# Reviewing minibinder substitutions against an ATP-binding protein

Target, an ATP-binding protein: MNKKGTLTFFCGKMGAGKSTNSKILSIEKNAVLLSEDDWLSAHYPNQINSFDDYIKFSTLIKPFIKSHVQQIINTGTNVVMDFPANTLKQRDWFKQLCTEISCEHELIYLDVSNEKCLSQIAKRRTEQPDRAQFDNEDVFNHVTKFFEPPSANEDLNIIHK

Starting binder: MKTIKEKAAEDFIRQAKEKYGIDFSDFADEIIAFFDFFSGLDQEEIEEYLKDFAEFLLEKARN

This is the structural model for those sequences.
């Protein structure tokens, strides 16, 4: 039997570089890269136009994606997943995927400071002084309070970057 | 071409303007990041996250 592949997935604050790192790492590992947006776009064309649609279809497709990824890994092929993993509950889904087929995993924790995340967000924007109601840092901080850093209690192979 | 989450964020922003008069159009990326936390939540948990975010928006809009 062939050696099984390794599953790589990511967590990090907004602006930490998850999309860029997943693309780089997929090439380095000669892995199949799965992107949530690509898969939803391909499977549900013109059906996702609201937050409620996104939640509905992202939930519906997950069992198929899980099975498909497990099939790829069982061939010995590595998989990199650019999918949400910023909470304990979300990371548990990946953990269960790997445990069911006894494959190895790597959780890449993009452990980037708030200041650097904010700086990277600012570089991507063409700034206009039209933010009378909201400060960028206040919004970043509010969203970031939902981020659950990974810990040893999760029994995951955490790789800090 | 807009991603799935960009389309969903634009709809969220449009609804915030219609419902609360809040212009959050510069913060689509933050809304997308917020949506990423919702994967795997049940309806009650989703409602709690949405209520918390709405309270934040209303508080900051009054300042």
């Amino acid at each position: 039997m062939n050696k099984k592949g390794t599953l790589t997935f990511f967590c990090g604050k907004m602006g930490a570089g998850k999309s860029t790192n997943s693309k780089i790492l997929s090439i380095e590992k000669n892995a199949v890269l799965l992107s949530e947006d690509d898969w939803l776009s391909a499977h549900y064309p013109n059906q996702i136009n609201s937050f409620d649609d996104y939640i509905k279809f992202s939930t519906l497709i997950k069992p198929f994606i899980k099975s498909h990824v497990q099939q790829i890994i069982n061939t010995g092929t590595n998989v990199v997943m650019d999918f949400p993993a910023n909470t304990l509950k979300q990371r548990d889904w990946f953990k269960q995927l790997c445990t069911e087929i006894s494959c190895e995993h790597e959780l890449i924790y993009l452990d980037v400071s708030n200041e650097k995340c904010l700086s990277q967000i600012a570089k991507r924007r063409t700034e206009q002084p039209d933010r009378a109601q909201f400060d960028n840092e206040d919004v970043f901080n509010h969203v970031t309070k939902f981020f659950e850093p990974p810990s040893a209690n999760e029994d995951l192979n955490i790789i800090h970057k | 071409m807009k991603t799935i989450k960009e389309k969903a964020a634009e709809d969220f922003i449009r609804q915030a303007k219609e419902k609360y008069g809040i212009d959050f159009s510069d913060f689509a990326d933050e809304i997308i990041a917020f949506f990423d936390f919702f994967s795997g939540l049940d309806q009650e948990e989703i409602e709690e996250y949405l209520k918390d975010f709405a309270e934040f928006l209303l508080e900051k809009a009054r300042n």

All structures and binding effects described here came from computational prediction, not from laboratory measurement.

## I4→M and F37→L

This mutant was predicted to bind less readily than the starting design, which remained the template. In helix 1, M4 reached target Y54 but lost the backbone hydrogen bond to target D37. In helix 2, F37 had lain against target N86, T87, F146 and F147, and of these the smaller leucine touched only F146, probably underfilling the site.

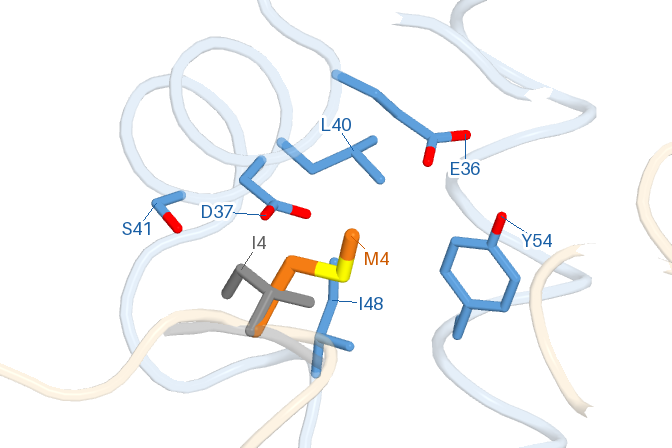
I4→M near target D37, L40 and Y54, with the old side chain gray, the new one orange and target residues blue. Each close-up shows one of several predicted models, with close polar atoms joined by dashes; the text follows the consensus of the predictions, so the two can differ.

## I4→N and F24→L

These substitutions were flagged as a predicted affinity gain and became the template. N4 kept the isoleucine's backbone bond to target D37 and added hydrogen bonds to D37 and S41, suggesting that an amide suited this partly polar patch. In the loop, L24 retained target F134 but released V139. Neither substitution was tested alone.

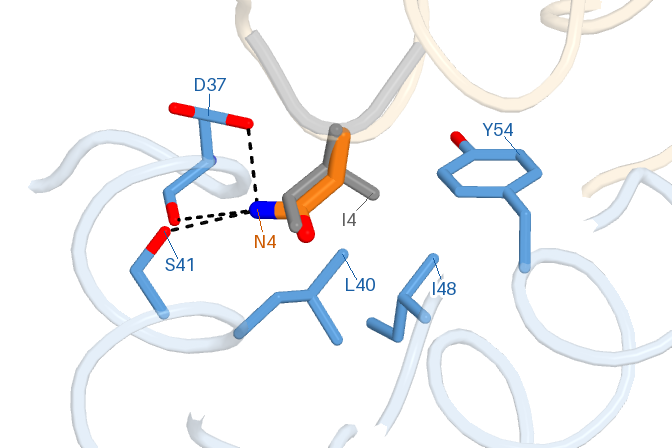
I4→N beside target D37, L40, S41 and I48.

## F27→W, E30→K and F56→Y

The model estimated that this mutant greatly diminished binding, and its pose shifted. W27 lost the phenylalanine's contacts with target F134, N136 and V139. K30 replaced an acid that had paired with target R125, making the charge a likely mismatch. In helix 3, Y56 hydrogen-bonded to target D138 but no longer touched V139.

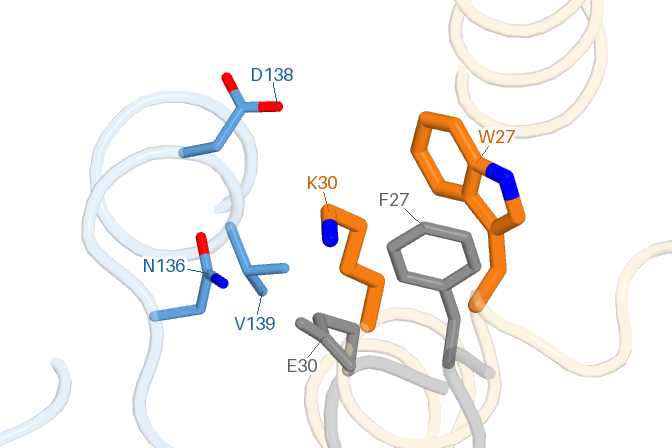
E30→K and F27→W near target N136, D138 and V139, with the old binder overlaid on the new pose.

## D26→K, F27→Y and F53→L

This mutant was expected to associate more readily and replaced the template. K26 exchanged a backbone bond to target R125 for one to N136 and lay against F134. Y27 kept target N136 and V139, while L53 withdrew from target H142. Binder E30 also gained a hydrogen bond to target N136, so a better-seated loop may have explained the improvement.

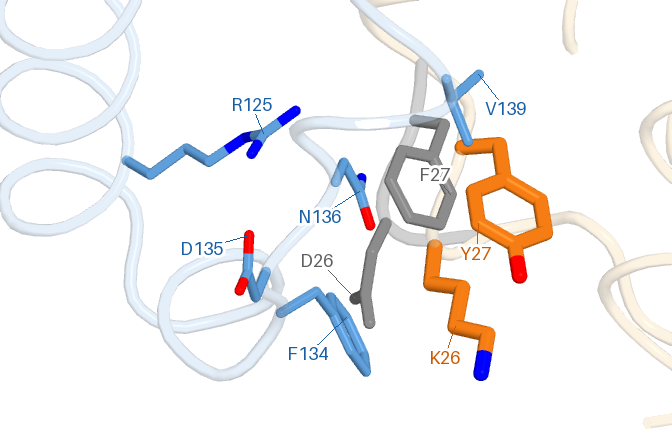
F27→Y and D26→K beside target R125, F134, N136 and V139.

## K7→Y, A8→F and I46→R

The prediction here was an affinity loss. Y7, like the lysine, only grazed the target, and R46 kept the isoleucine's contacts with target F51 and I55. F8 added target S50 to F51 and Y54, but binder D11 lost its bond to the target F51 backbone. The larger ring may have crowded helix 1, and arginine seemed ill-suited to a hydrophobic patch.

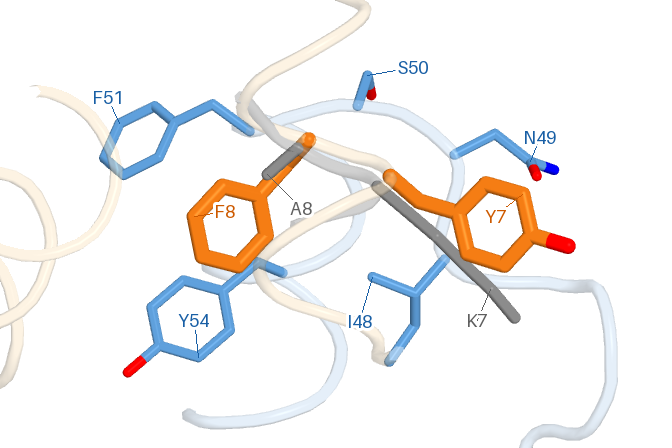
A8→F and K7→Y near target N49, S50, F51 and Y54.

## D23→S and E47→R

The model estimated that this pair weakened binding. Neither the loop position 23 nor the helix 3 position 47 touched the target consistently, before or after. Binder D36 lost its salt bridge to target K18, and helix 1 shed contacts, but no direct interaction explained why.

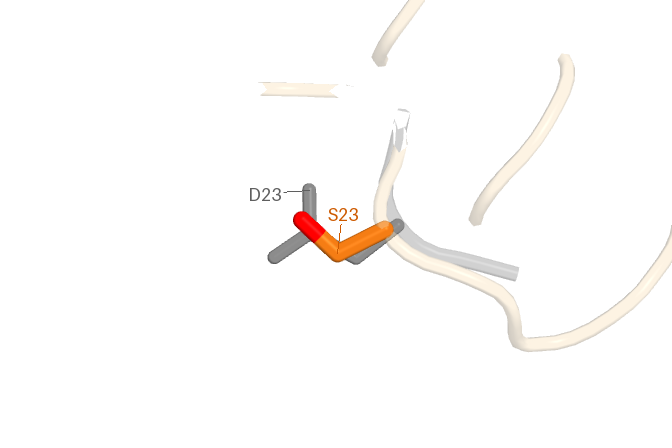
D23→S, with no target residue close enough to be drawn.

## N4→I, E30→A and D36→S

This mutant was predicted to bind far less readily than the template. Restoring I4 removed the amide's hydrogen bonds to target D37 and S41. A30 gave up the salt bridge to target R125, and S36 the one to target K18. Polar anchors thus disappeared from separate parts of the interface, and their individual costs could not be distinguished.

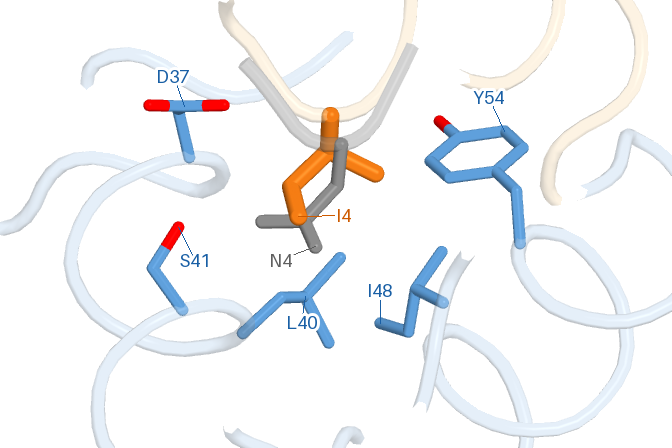
N4→I beside target D37, L40, S41 and Y54.

## K26→W, F35→Q and L57→I

These substitutions were flagged for a large predicted affinity loss. W26 lay against target Q133 and F134 but lost the backbone bond to N136. Q35 still met target F51, although a polar amide was probably a poor replacement for a ring there. I57 lost the leucine's contact with target V139.

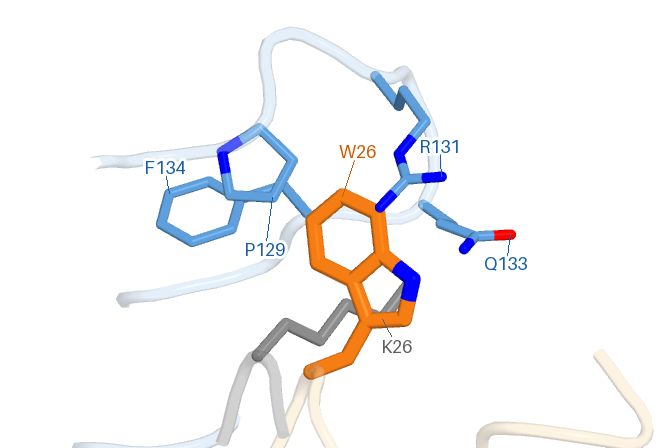
K26→W near target R131, Q133 and F134.

## K7→S, D52→N and F56→Y

By the model's estimate, this combination diminished binding. S7 remained peripheral, and N52 preserved the hydrogen bond to target H142. Y56 kept target V139 and H142 and hydrogen-bonded to the D138 backbone instead of resting against that residue. These small changes offered no clear explanation, though helix 1 again lost contacts with target L40 and Y54.

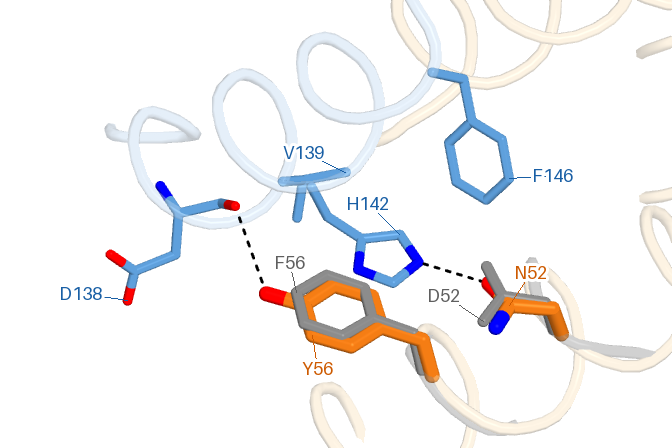
F56→Y and D52→N near target D138, V139 and H142.

## D29→M, D52→S and F56→L

This mutant was expected to associate much less readily. D29 had formed salt bridges with target R124 and R125, whereas neutral M29 merely rested on R125. S52 traded the hydrogen bond to target H142 for contact with F146, and L56 no longer reached target D138 or V139. Both lost charge pairing and reduced coverage plausibly contributed.

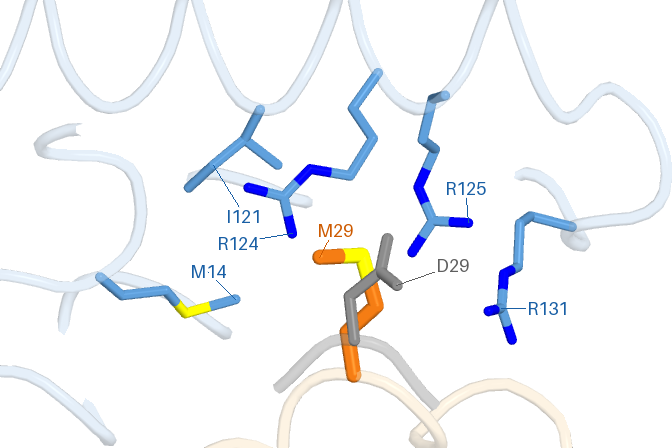
D29→M beside target R124 and R125.

## Y27→F and Y49→L

The prediction indicated essentially unchanged affinity, and the template was kept. F27 contacted target N136 and V139 as the tyrosine had, and L49 likewise stayed on target F146. The hydroxyl at position 27 therefore looked dispensable, as did the ring at position 49.

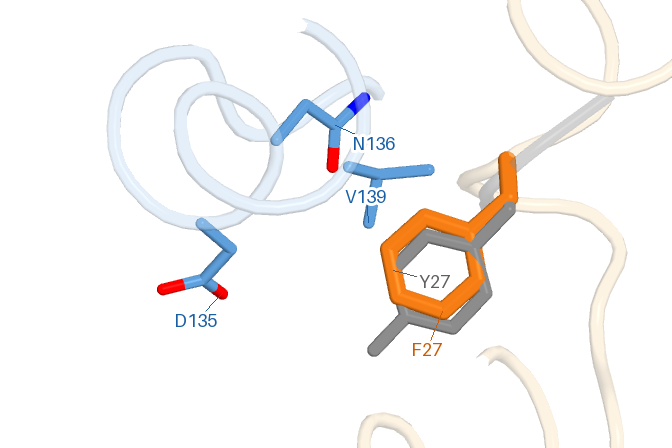
Y27→F near target D135, N136 and V139.

## Y49→M and K51→M

The model estimated that these helix 3 substitutions reduced binding. M49 still touched target F146, and position 51 had no lasting target contact with either side chain. The contacts did not explain the loss, although flexible methionine may have fitted F146 less well than tyrosine or leucine.

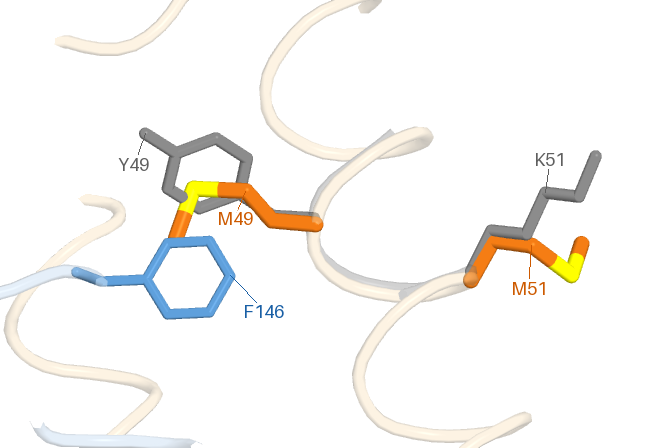
Y49→M and K51→M, shown with target F146.

## E30→A and Q43→P

This mutant was predicted to engage the target less readily. A30 stayed near target N136 and V139 but lost the R125 salt bridge, the N136 hydrogen bond and the M14 contact. Binder K26 and Y27 also let go of target N136. P43 made new contacts with target I55 and T59, which apparently did not compensate.

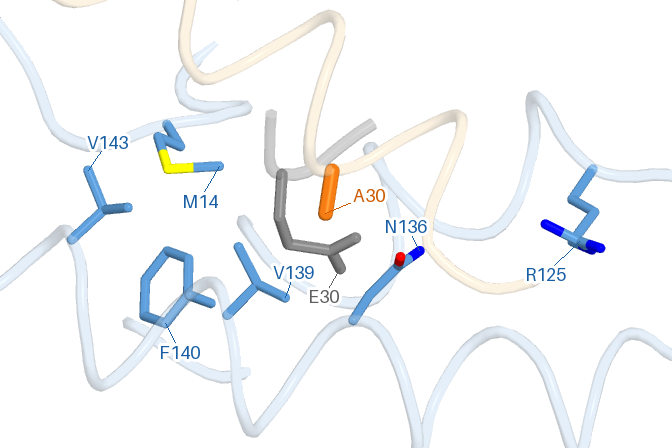
E30→A among target M14, R125, N136 and V139.

## Y27→F, D29→N and E30→Q

This set was flagged for a steep predicted drop in affinity. F27 moved from target N136 to D135. N29 lost the salt bridges to target R124 and R125, while Q30 kept the glutamate's other contacts but not its R125 bridge. Because Y27→F had been tolerated earlier and the amides preserved size, the missing negative charges were the likeliest cause.

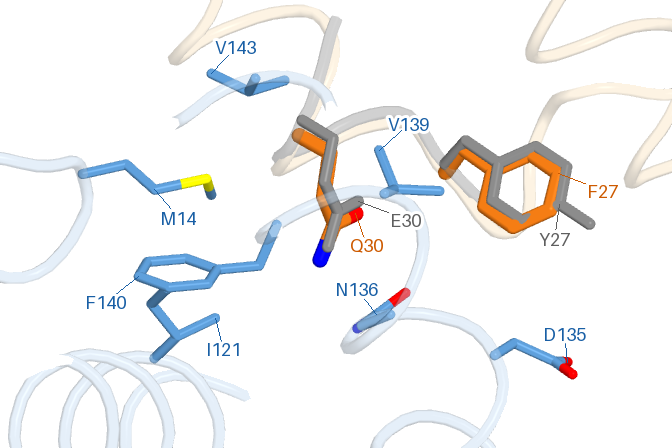
E30→Q and Y27→F near target M14, D135, N136 and V139.

## E45→D and Y49→M

The model estimated that this pair lowered binding. E45 had formed a salt bridge with target K89, which the shorter aspartate scarcely reached, suggesting that length mattered as well as charge. M49 again stayed on target F146, but its presence in an earlier unfavorable mutant left the blame uncertain.

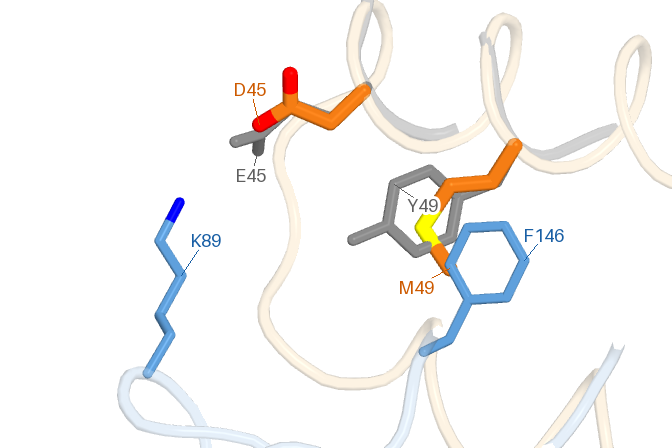
Y49→M and E45→D with target F146 and K89.

## E47→R and L50→M

This mutant was expected to bind less readily than the template. R47, like the glutamate, stayed clear of the target, and M50 kept the leucine's contact with target F51, so the contacts gave no explanation. E47→R had now appeared twice in weaker predictions, hinting at an indirect cost of reversing that charge.

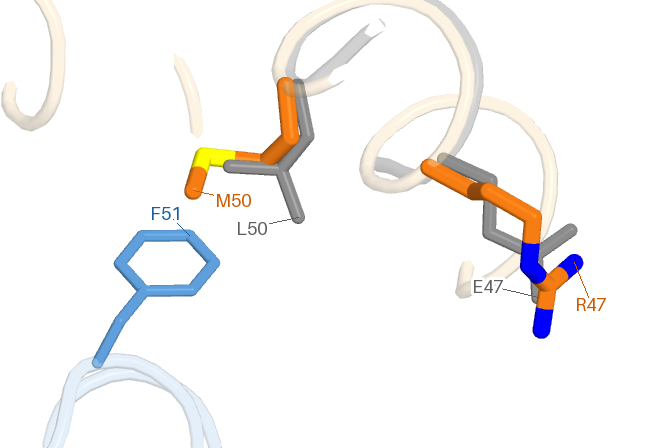
L50→M and E47→R, shown with target F51.

## A33→M and L41→S

These substitutions were flagged for a large predicted affinity loss, with a shifted pose. M33 extended beyond the alanine's contact, target M14, to I121. S41 formed hydrogen bonds with target T59 and Q90, where the leucine had made no stable contact. Binder K26 and Y27 lost target N136, so the new contacts may have come from displacing the binder.

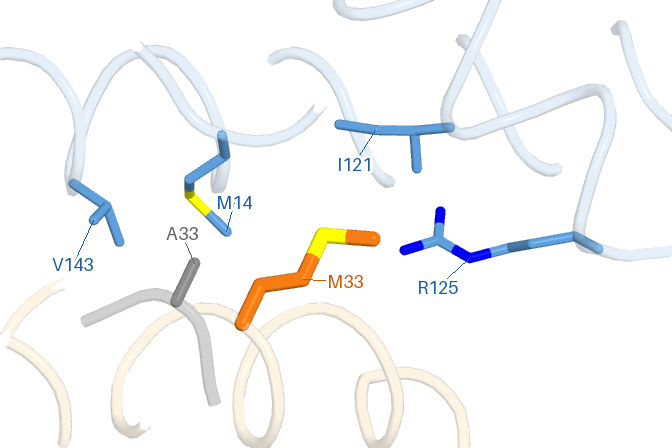
A33→M near target M14, I121, R125 and V143.

## F35→Y, D36→T and L50→W

The model estimated that this combination sharply diminished binding. Y35 kept target F51 and added I55, but bulky W50 lost the leucine's contact with F51, perhaps for lack of room. T36 retained the backbone bond to target Q90 while losing the K18 salt bridge and P84 contact, as serine had.

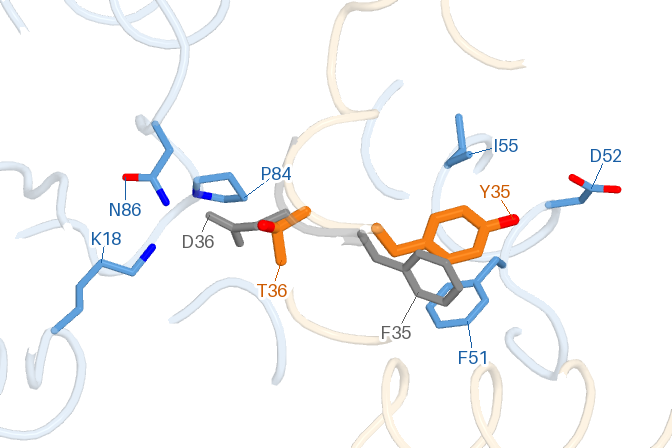
D36→T and F35→Y near target K18, F51, I55 and P84.

## The resulting design

The best design carried I4→N, F24→L, D26→K, F27→Y and F53→L. It was predicted to bind better than the starting design, with a confidently modelled interface.

Final binder: MKTNKEKAAEDFIRQAKEKYGIDLSKYADEIIAFFDFFSGLDQEEIEEYLKDLAEFLLEKARN

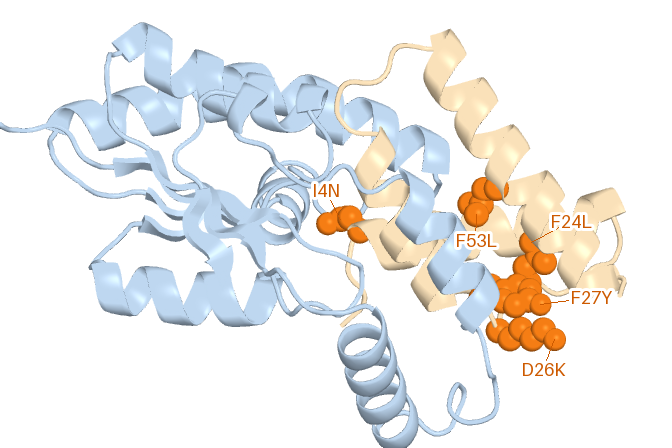
The final complex, with the target pale blue, the binder pale orange and side chains differing from the start as orange spheres.

## What the predictions favored

The most consistent preference was for acids facing the target's basic residues: binder D29 and E30 at target R124 and R125, binder D36 at target K18, and the full length of binder E45 at target K89. Every mutant that replaced one of these was predicted to be weaker, though each carried other substitutions too.

Hydrophobic side chains supplied much of the remaining interface. Binder F35, F38, I46 and L50 gathered around target F51, binder F34, F37 and Y49 around target F146, and binder F56 and L57 at target V139. The predictions favored keeping these residues, although leucine was tolerated at position 49.

At the edges, they favored an amide at binder position 4 for target D37 and S41, and K26 followed by tyrosine or phenylalanine beside target N136. Binder backbone bonds to target Q90, and the pairing of binder D52 and K60 with target H142 and D138, also belonged to the best interface.

The predictions argued against neutralizing the interface acids, enlarging binder A8 or A33, placing tryptophan at 26, 27 or 50, and introducing M49 or R47. These cautions all rested on combined substitutions, which repeatedly showed that added contacts did not ensure better predicted binding.